Minibinder replacements against an Arthrobacter polyketide cyclase

The binder covered a hydrophobic loop and short helix, flanked by arginines, near the C-terminus of a polyketide cyclase from an unclassified Arthrobacter, along with the nearby N-terminus. All structures were predicted, and each effect reported here rests on a computed assessment of the interface, not on measurement.

Target sequence: MAFAEYEVVIERDAMSIYTFLLDPRNLASWRTGIRGVKLISGAAGATGAVYRPLFAGTGGPADVDFALSTTRPGAEIEFQAIAGRMRVHGGYYLSTEGSSTRVRFALRCRPAVAALLSYPRVRRAMLAQVAELEQLKSVLEPRLAAA

Starting binder, 70 residues in three helices: DNMSPEELAKQNRDDLKDATKEEFREAMRYFREVRLEKYREVKSPEERKRLLEILRTQIEVAREKAAEFQ

This is the structural model for those sequences.
Amino acid sequence: MAFAEYEVVIERDAMSIYTFLLDPRNLASWRTGIRGVKLISGAAGATGAVYRPLFAGTGGPADVDFALSTTRPGAEIEFQAIAGRMRVHGGYYLSTEGSSTRVRFALRCRPAVAALLSYPRVRRAMLAQVAELEQLKSVLEPRLAAA
Amino acid sequence: DNMSPEELAKQNRDDLKDATKEEFREAMRYFREVRLEKYREVKSPEERKRLLEILRTQIEVAREKAAEFQ
């Protein structure tokens, strides 16, 4: 199992962060390379909803589609790839610390046997992705203060 | 996966081509552990045969990459 995680403390309440993260259309504001997200199936924000991220210059490959698998308001959002060789699972885990929230972003994947040698490339990509939580912090602290 | 052995080997070479020596060592540790897990999950002779064909190609590619660090 390949695994990467990153953690930040964001000076905002957990429910505000949860609500922002639950809307995949906000991904473009803090995730590198994502221009937008398309709802493919299900109800927006509901467990089982399927989304397709849209990358610069393409309509987005189908093997990056993901579904929301677990949602616990103010605490947890989990998602998983619904296709592809990597079987990626991810999650945001929120813990209140006074007036701030500790946010952990974790990714794991269990590659198909034919993809086992992609480990160096996949691990580098996963580490880079979870570290983007620093950008989430930068976006949310000013934005939610103005609200 | 329905790739030919040649297609699989090319993909596996591309997967490893930019790995540093340290990254390759970690990848080989990961590969050794996970291939055992995949082998234990096999439920039929057909699945075992397909698994061994894939692993044979991967081991050949891994040996080629290891030689580059000699």
């Amino acid at each position: 199992m390949a695994f990467a995680e990153y953690e930040v403390v964001i000076e905002r309440d957990a429910m505000s962060i949860y609500t922002f993260l639950l809307d995949p259309r906000n991904l473009a504001s803090w995730r590198t390379g994502i221009r937008g997200v398309k709802l493919i199936s299900g109800a927006a924000g509901a467990t089982g909803a399927v989304y397709r991220p849209l990358f610069a210059g393409t309509g987005g490959p189908a093997d990056v589609d993901f579904a929301l698998s677990t949602t616990r308001p103010g605490a947890e959002i989990e998602f998983q790839a619904i296709a592809g060789r990597m079987r990626v699972h991810g999650g945001y885990y929120l813990s209140t610390e006074g007036s701030s929230t500790r946010v952990r972003f974790a990714l794991r994947c269990r590659p198909a046997v034919a993809a086992l040698l992609s480990y160096p490339r996949v691990r580098r990509a996963m580490l880079a992705q979870v570290a983007e939580l620093e950008q989430l912090k930068s976006v949310l602290e000013p934005r939610l203060a103005a609200a | 996966d329905n790739m030919s052995p040649e297609e699989l080997a090319k993909q596996n070479r591309d997967d490893l081509k930019d790995a540093t020596k340290e990254e390759f060592r970690e990848a080989m540790r990961y590969f050794r552990e996970v291939r055992l897990e995949k082998y234990r999950e096999v439920k039929s002779p057909e699945e075992r045969k397909r698994l061994l064909e894939i692993l044979r190609t991967q081991i050949e590619v891994a040996r080629e990459k290891a030689a580059e660090f000699q």

Each mutant was made from, and compared with, the best design at that point, called the parent sequence.

1. From what the model says, D1→V with K38→E likely diminished binding. Binder position 1 made no steady contact either way. In helix 2, E38 replaced lysine's like-charge approach to target R87 and R110 with a salt bridge to R110, but lost the hydrogen bond to the target's P111 backbone. Matching the charge was evidently not enough.

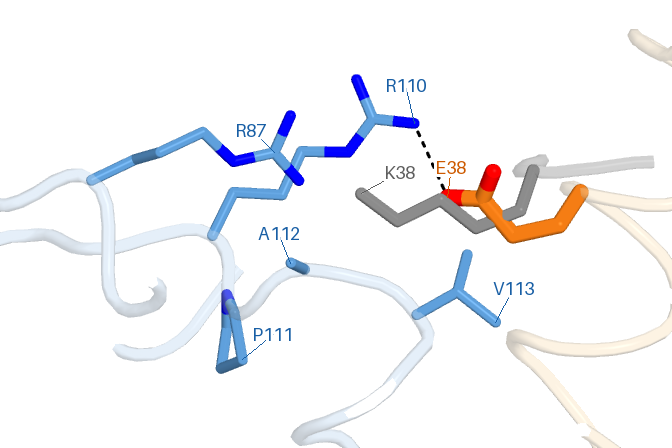
K38→E beside target R87, R110, P111 and V113, with the old side chain gray, the new one orange and the target blue. Dashes in these pictures mark polar contacts in a single prediction; the text counts only contacts that most of the models share.

2. By the model's reckoning, the M28→N, E41→A mutant was a weaker binder than the parent sequence. Both sites lay in helix 2. M28 had only grazed target L117, so the likelier cost was losing E41's salt bridge to target R110.

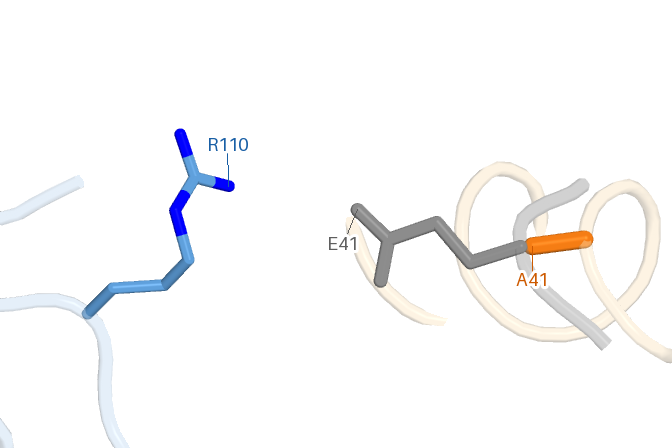
E41→A beside target R110.

3. F31→S with E41→P, within the binding region, was predicted to strongly disfavor binding. The mutant could not be placed reliably on the target. Serine removed a ring that had rested on target L116 and L117, while proline removed the R110 salt bridge and may have distorted helix 2.

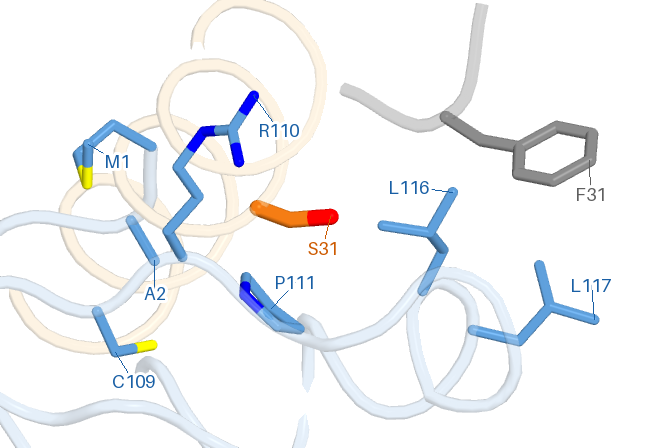
F31→S, laid onto the parent's pose, near target L116 and L117.

4. Our model suggested that N12→H with Q58→N greatly hindered recognition of the target. In helix 1, H12 gained a hydrogen bond to the target's A114 backbone. In helix 3, N58 still touched target L117 but lost glutamine's bonds to the V113 and A114 backbone, probably because it was one carbon shorter.

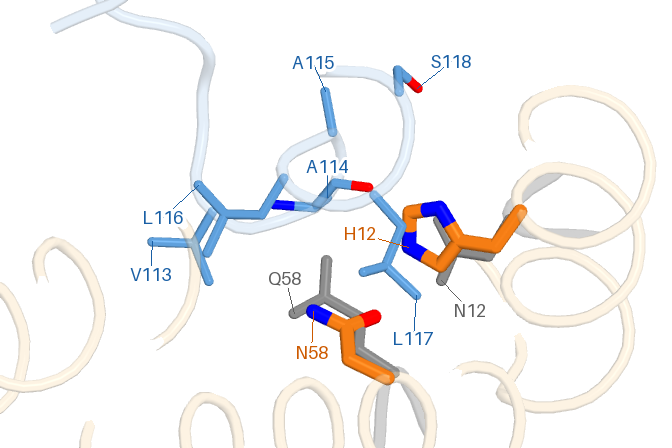
Q58→N and N12→H along target V113 to S118.

5. The computed effect of K38→G with L51→F on binding was neutral, and the parent sequence was kept. Glycine gave up all of lysine's contacts, including the unfavorable approach to the target arginines, so losses and gains may have cancelled. In helix 3, F51 lay against target V113 as leucine had.

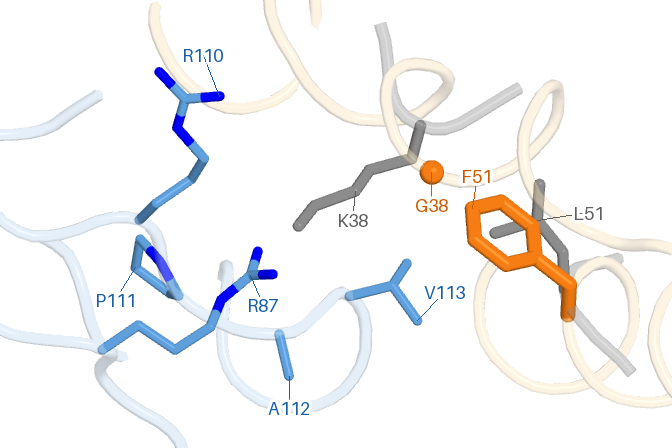
K38→G and L51→F near target R110, P111 and V113.

6. Applied to the parent sequence, D15→N with K38→Y was predicted to favor binding, and both were carried forward. In helix 1, N15 stayed against target L117 and S118 but lost the salt bridge to R121. Y38 kept a hydrogen bond to the target's P111 backbone and laid its ring against R110, V113 and L116. An uncharged ring plausibly suited this mix of arginine and hydrophobic surface, though neither replacement was tried alone.

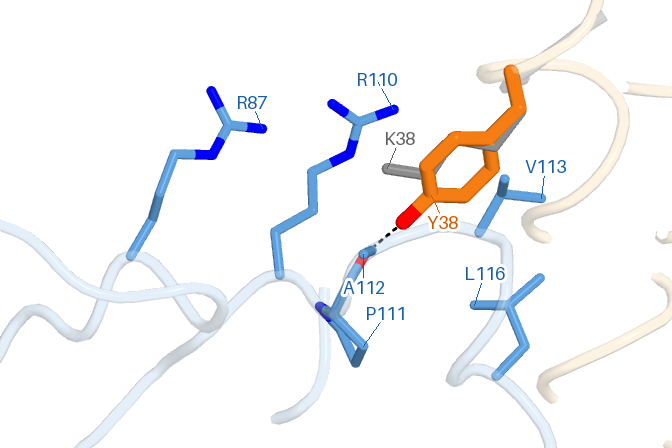
K38→Y among target R110, P111, V113 and L116.

7. From what the model says, N15→W with E26→V likely diminished binding severely. No dependable binding arrangement emerged. Tryptophan may have been too bulky beside target L117 and S118, and valine in helix 2 could not form E26's salt bridge to target R123.

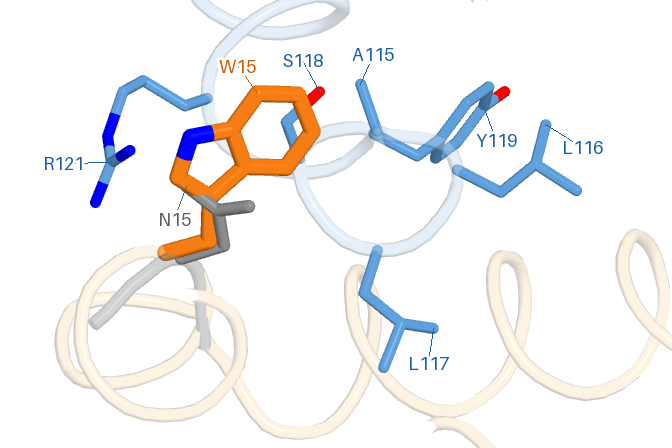
N15→W, laid onto the parent's pose, near target L117, S118 and R121.

8. By the model's reckoning, the E26→S, I54→M mutant bound more weakly than the parent sequence. S26 lost the bridge to target R123 and only brushed Y119. In helix 3, M54 kept isoleucine's contacts with target V113 and A114, although its more flexible chain may have fitted less snugly.

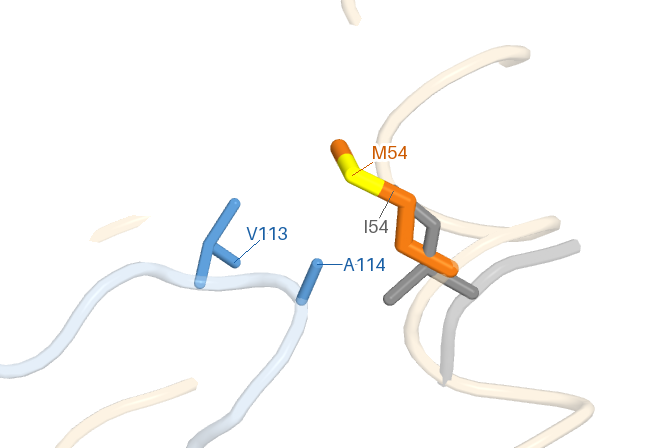
I54→M against target V113 and A114.

9. Y30→F with V34→E, both in helix 2, favored binding in the prediction, and the pair entered the parent sequence. F30 kept tyrosine's contacts with target M1, A2, L116 and Y119 and added P111. E34 still touched target L116, while gaining a salt bridge to R110 and a hydrogen bond to the M1 backbone. Glutamate appeared to offer both carbons for packing and a charge for the arginine, but the credit could not be divided between the replacements.

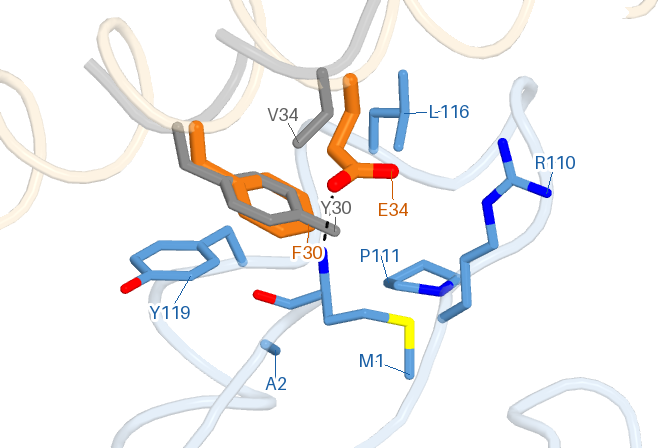
Y30→F and V34→E near target M1, R110, P111, L116 and Y119.

10. Our model suggested that E26→D with R35→G did not affect recognition, and neither was kept. Both helix 2 sites were marginal in this parent: E26 skimmed target Y119 and R123, and R35 skimmed L116. Shortening them probably gave up little.

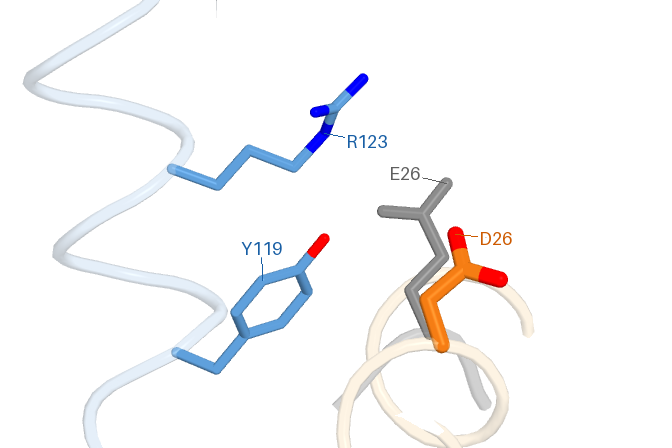
E26→D near target Y119 and R123.

11. The predicted effect of Y38→F with Q58→I on binding was strongly negative. F38 kept the ring's packing but lost hydrogen bonds to the target's P111 and V113 backbone. I58 touched target A114 and L117 but lost the bonds to V113 and A114. Hydrophobic contact apparently could not substitute for polar partners on this loop.

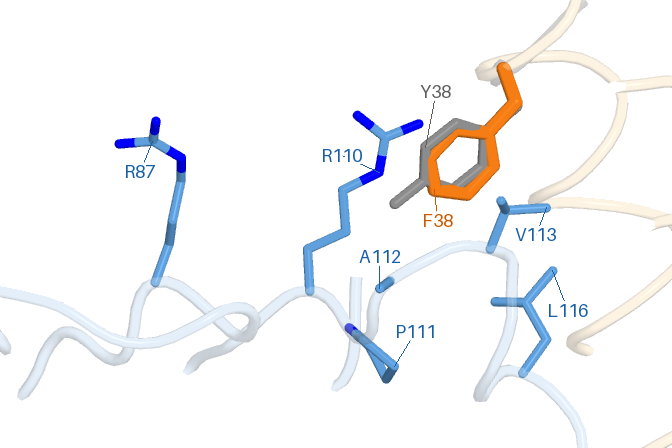
Y38→F beside target R110 to V113 and L116.

12. Applied to the parent sequence, D14→E with R35→G was binding-neutral in the model and was not retained. In helix 1, E14 kept its backbone hydrogen bond to target R121 and added a salt bridge, perhaps too exposed to matter. Position 35 again only skimmed target L116.

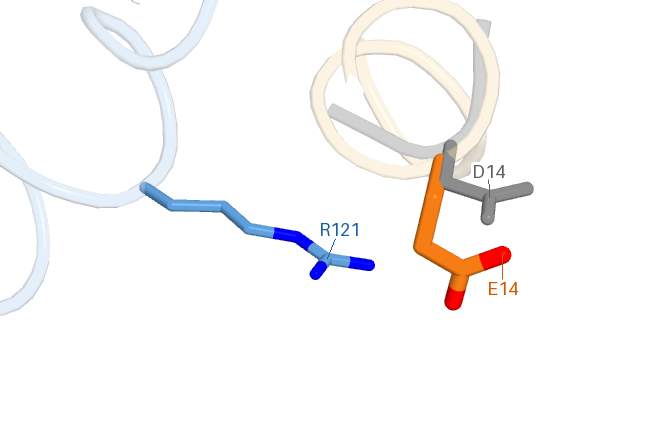
D14→E beside target R121.

13. From what the model says, N12→S with E26→D likely had no effect on binding, so the parent sequence stood. S12 largely withdrew from target L117, and D26 remained at the fringe of Y119. Both positions seemed to tolerate a smaller polar residue.

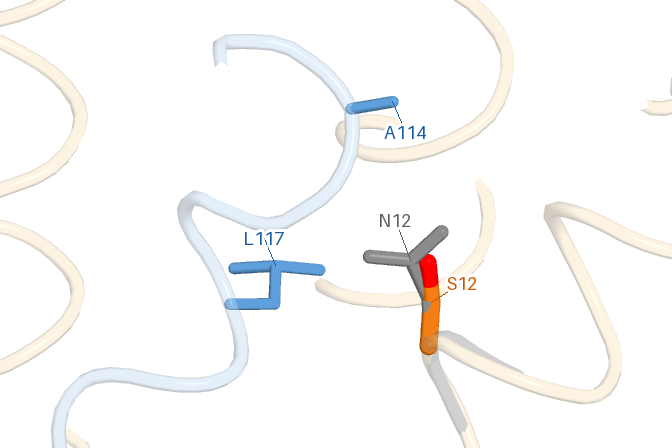
N12→S near target A114 and L117.

14. By the model's reckoning, the F30→W, I54→N mutant was a much weaker binder than the parent sequence. W30 touched the same target residues as phenylalanine, whereas polar N54 kept A114 but lost V113. Losing that hydrophobic contact was a plausible cause, though the larger ring may also have shifted the fit.

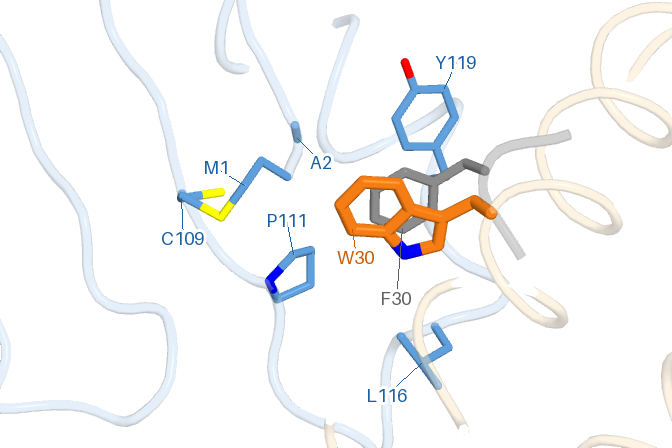
F30→W among target M1, A2, P111, L116 and Y119.

15. L51→F with Q58→Y, both in helix 3, was expected to disfavor binding. F51 again lay against target V113. Y58 rested on target L116 and L117 without glutamine's backbone hydrogen bonds, and binder F31 lost touch with L117. Since L51→F had been tolerated in mutant 5, position 58 was the likelier cause.

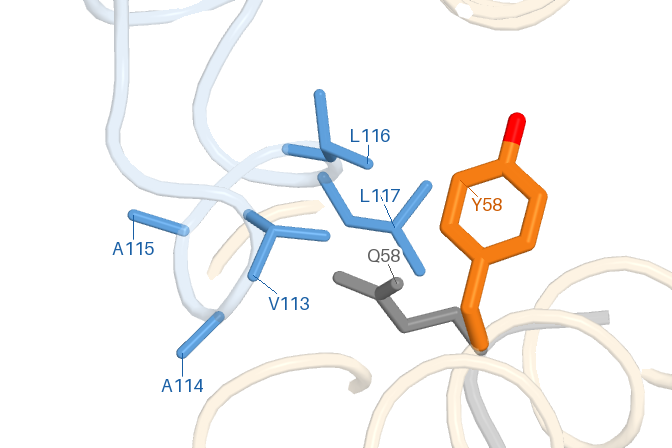
Q58→Y along target V113 to L117.

16. Our model suggested that Y38→S with L55→F left recognition unchanged, and the pair was not adopted. S38 gave up tyrosine's packing and hydrogen bonds, while F55 in helix 3 came fully against target V113, which leucine had only grazed. Either F55 compensated, or Y38 mattered less than its contacts implied.

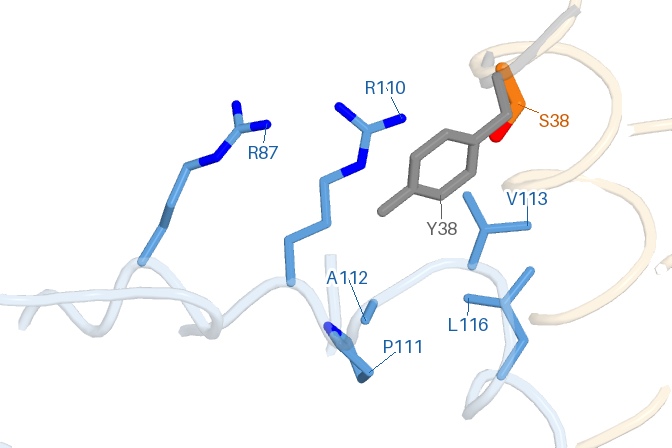
Y38→S near target R110, V113 and L116.

The best design was mutant 9, carrying D15→N, Y30→F, V34→E and K38→Y. It had a confidently modelled interface and was predicted to bind far better than the starting binder.

Final sequence: DNMSPEELAKQNRDNLKDATKEEFREAMRFFREERLEYYREVKSPEERKRLLEILRTQIEVAREKAAEFQ

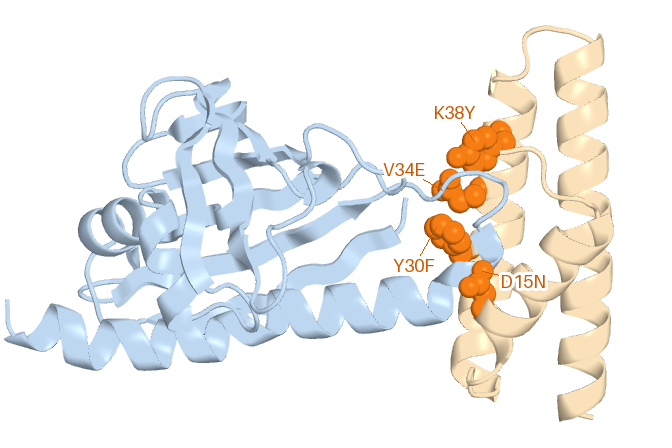
The final complex, with the target pale blue, the binder pale orange and the replaced side chains as orange spheres.

The predictions favored hydrophobic cover for target V113, L116, L117, Y119 and P120, supplied by binder L16, A27, F30, F31, L51 and I54. They also favored polar partners for the backbone of the target's P111–A114 loop, above all glutamine at binder position 58. Every mutant that replaced it fared worse, though each carried a second replacement. Near target R110, the preferred combination was glutamate at binder positions 34 and 41 with tyrosine at 38, although small residues at 38 were tolerated alongside a new phenylalanine in helix 3.

Binder positions 12, 14 and 35 accepted some change without predicted gain, as did 26 when it stayed acidic. On this paired evidence, the changes to avoid were small or polar residues at 31 and 54, tryptophan at 15 or 30, loss of the acid at 26 or 41, and trading the loop's hydrogen bonds for hydrophobic contact alone.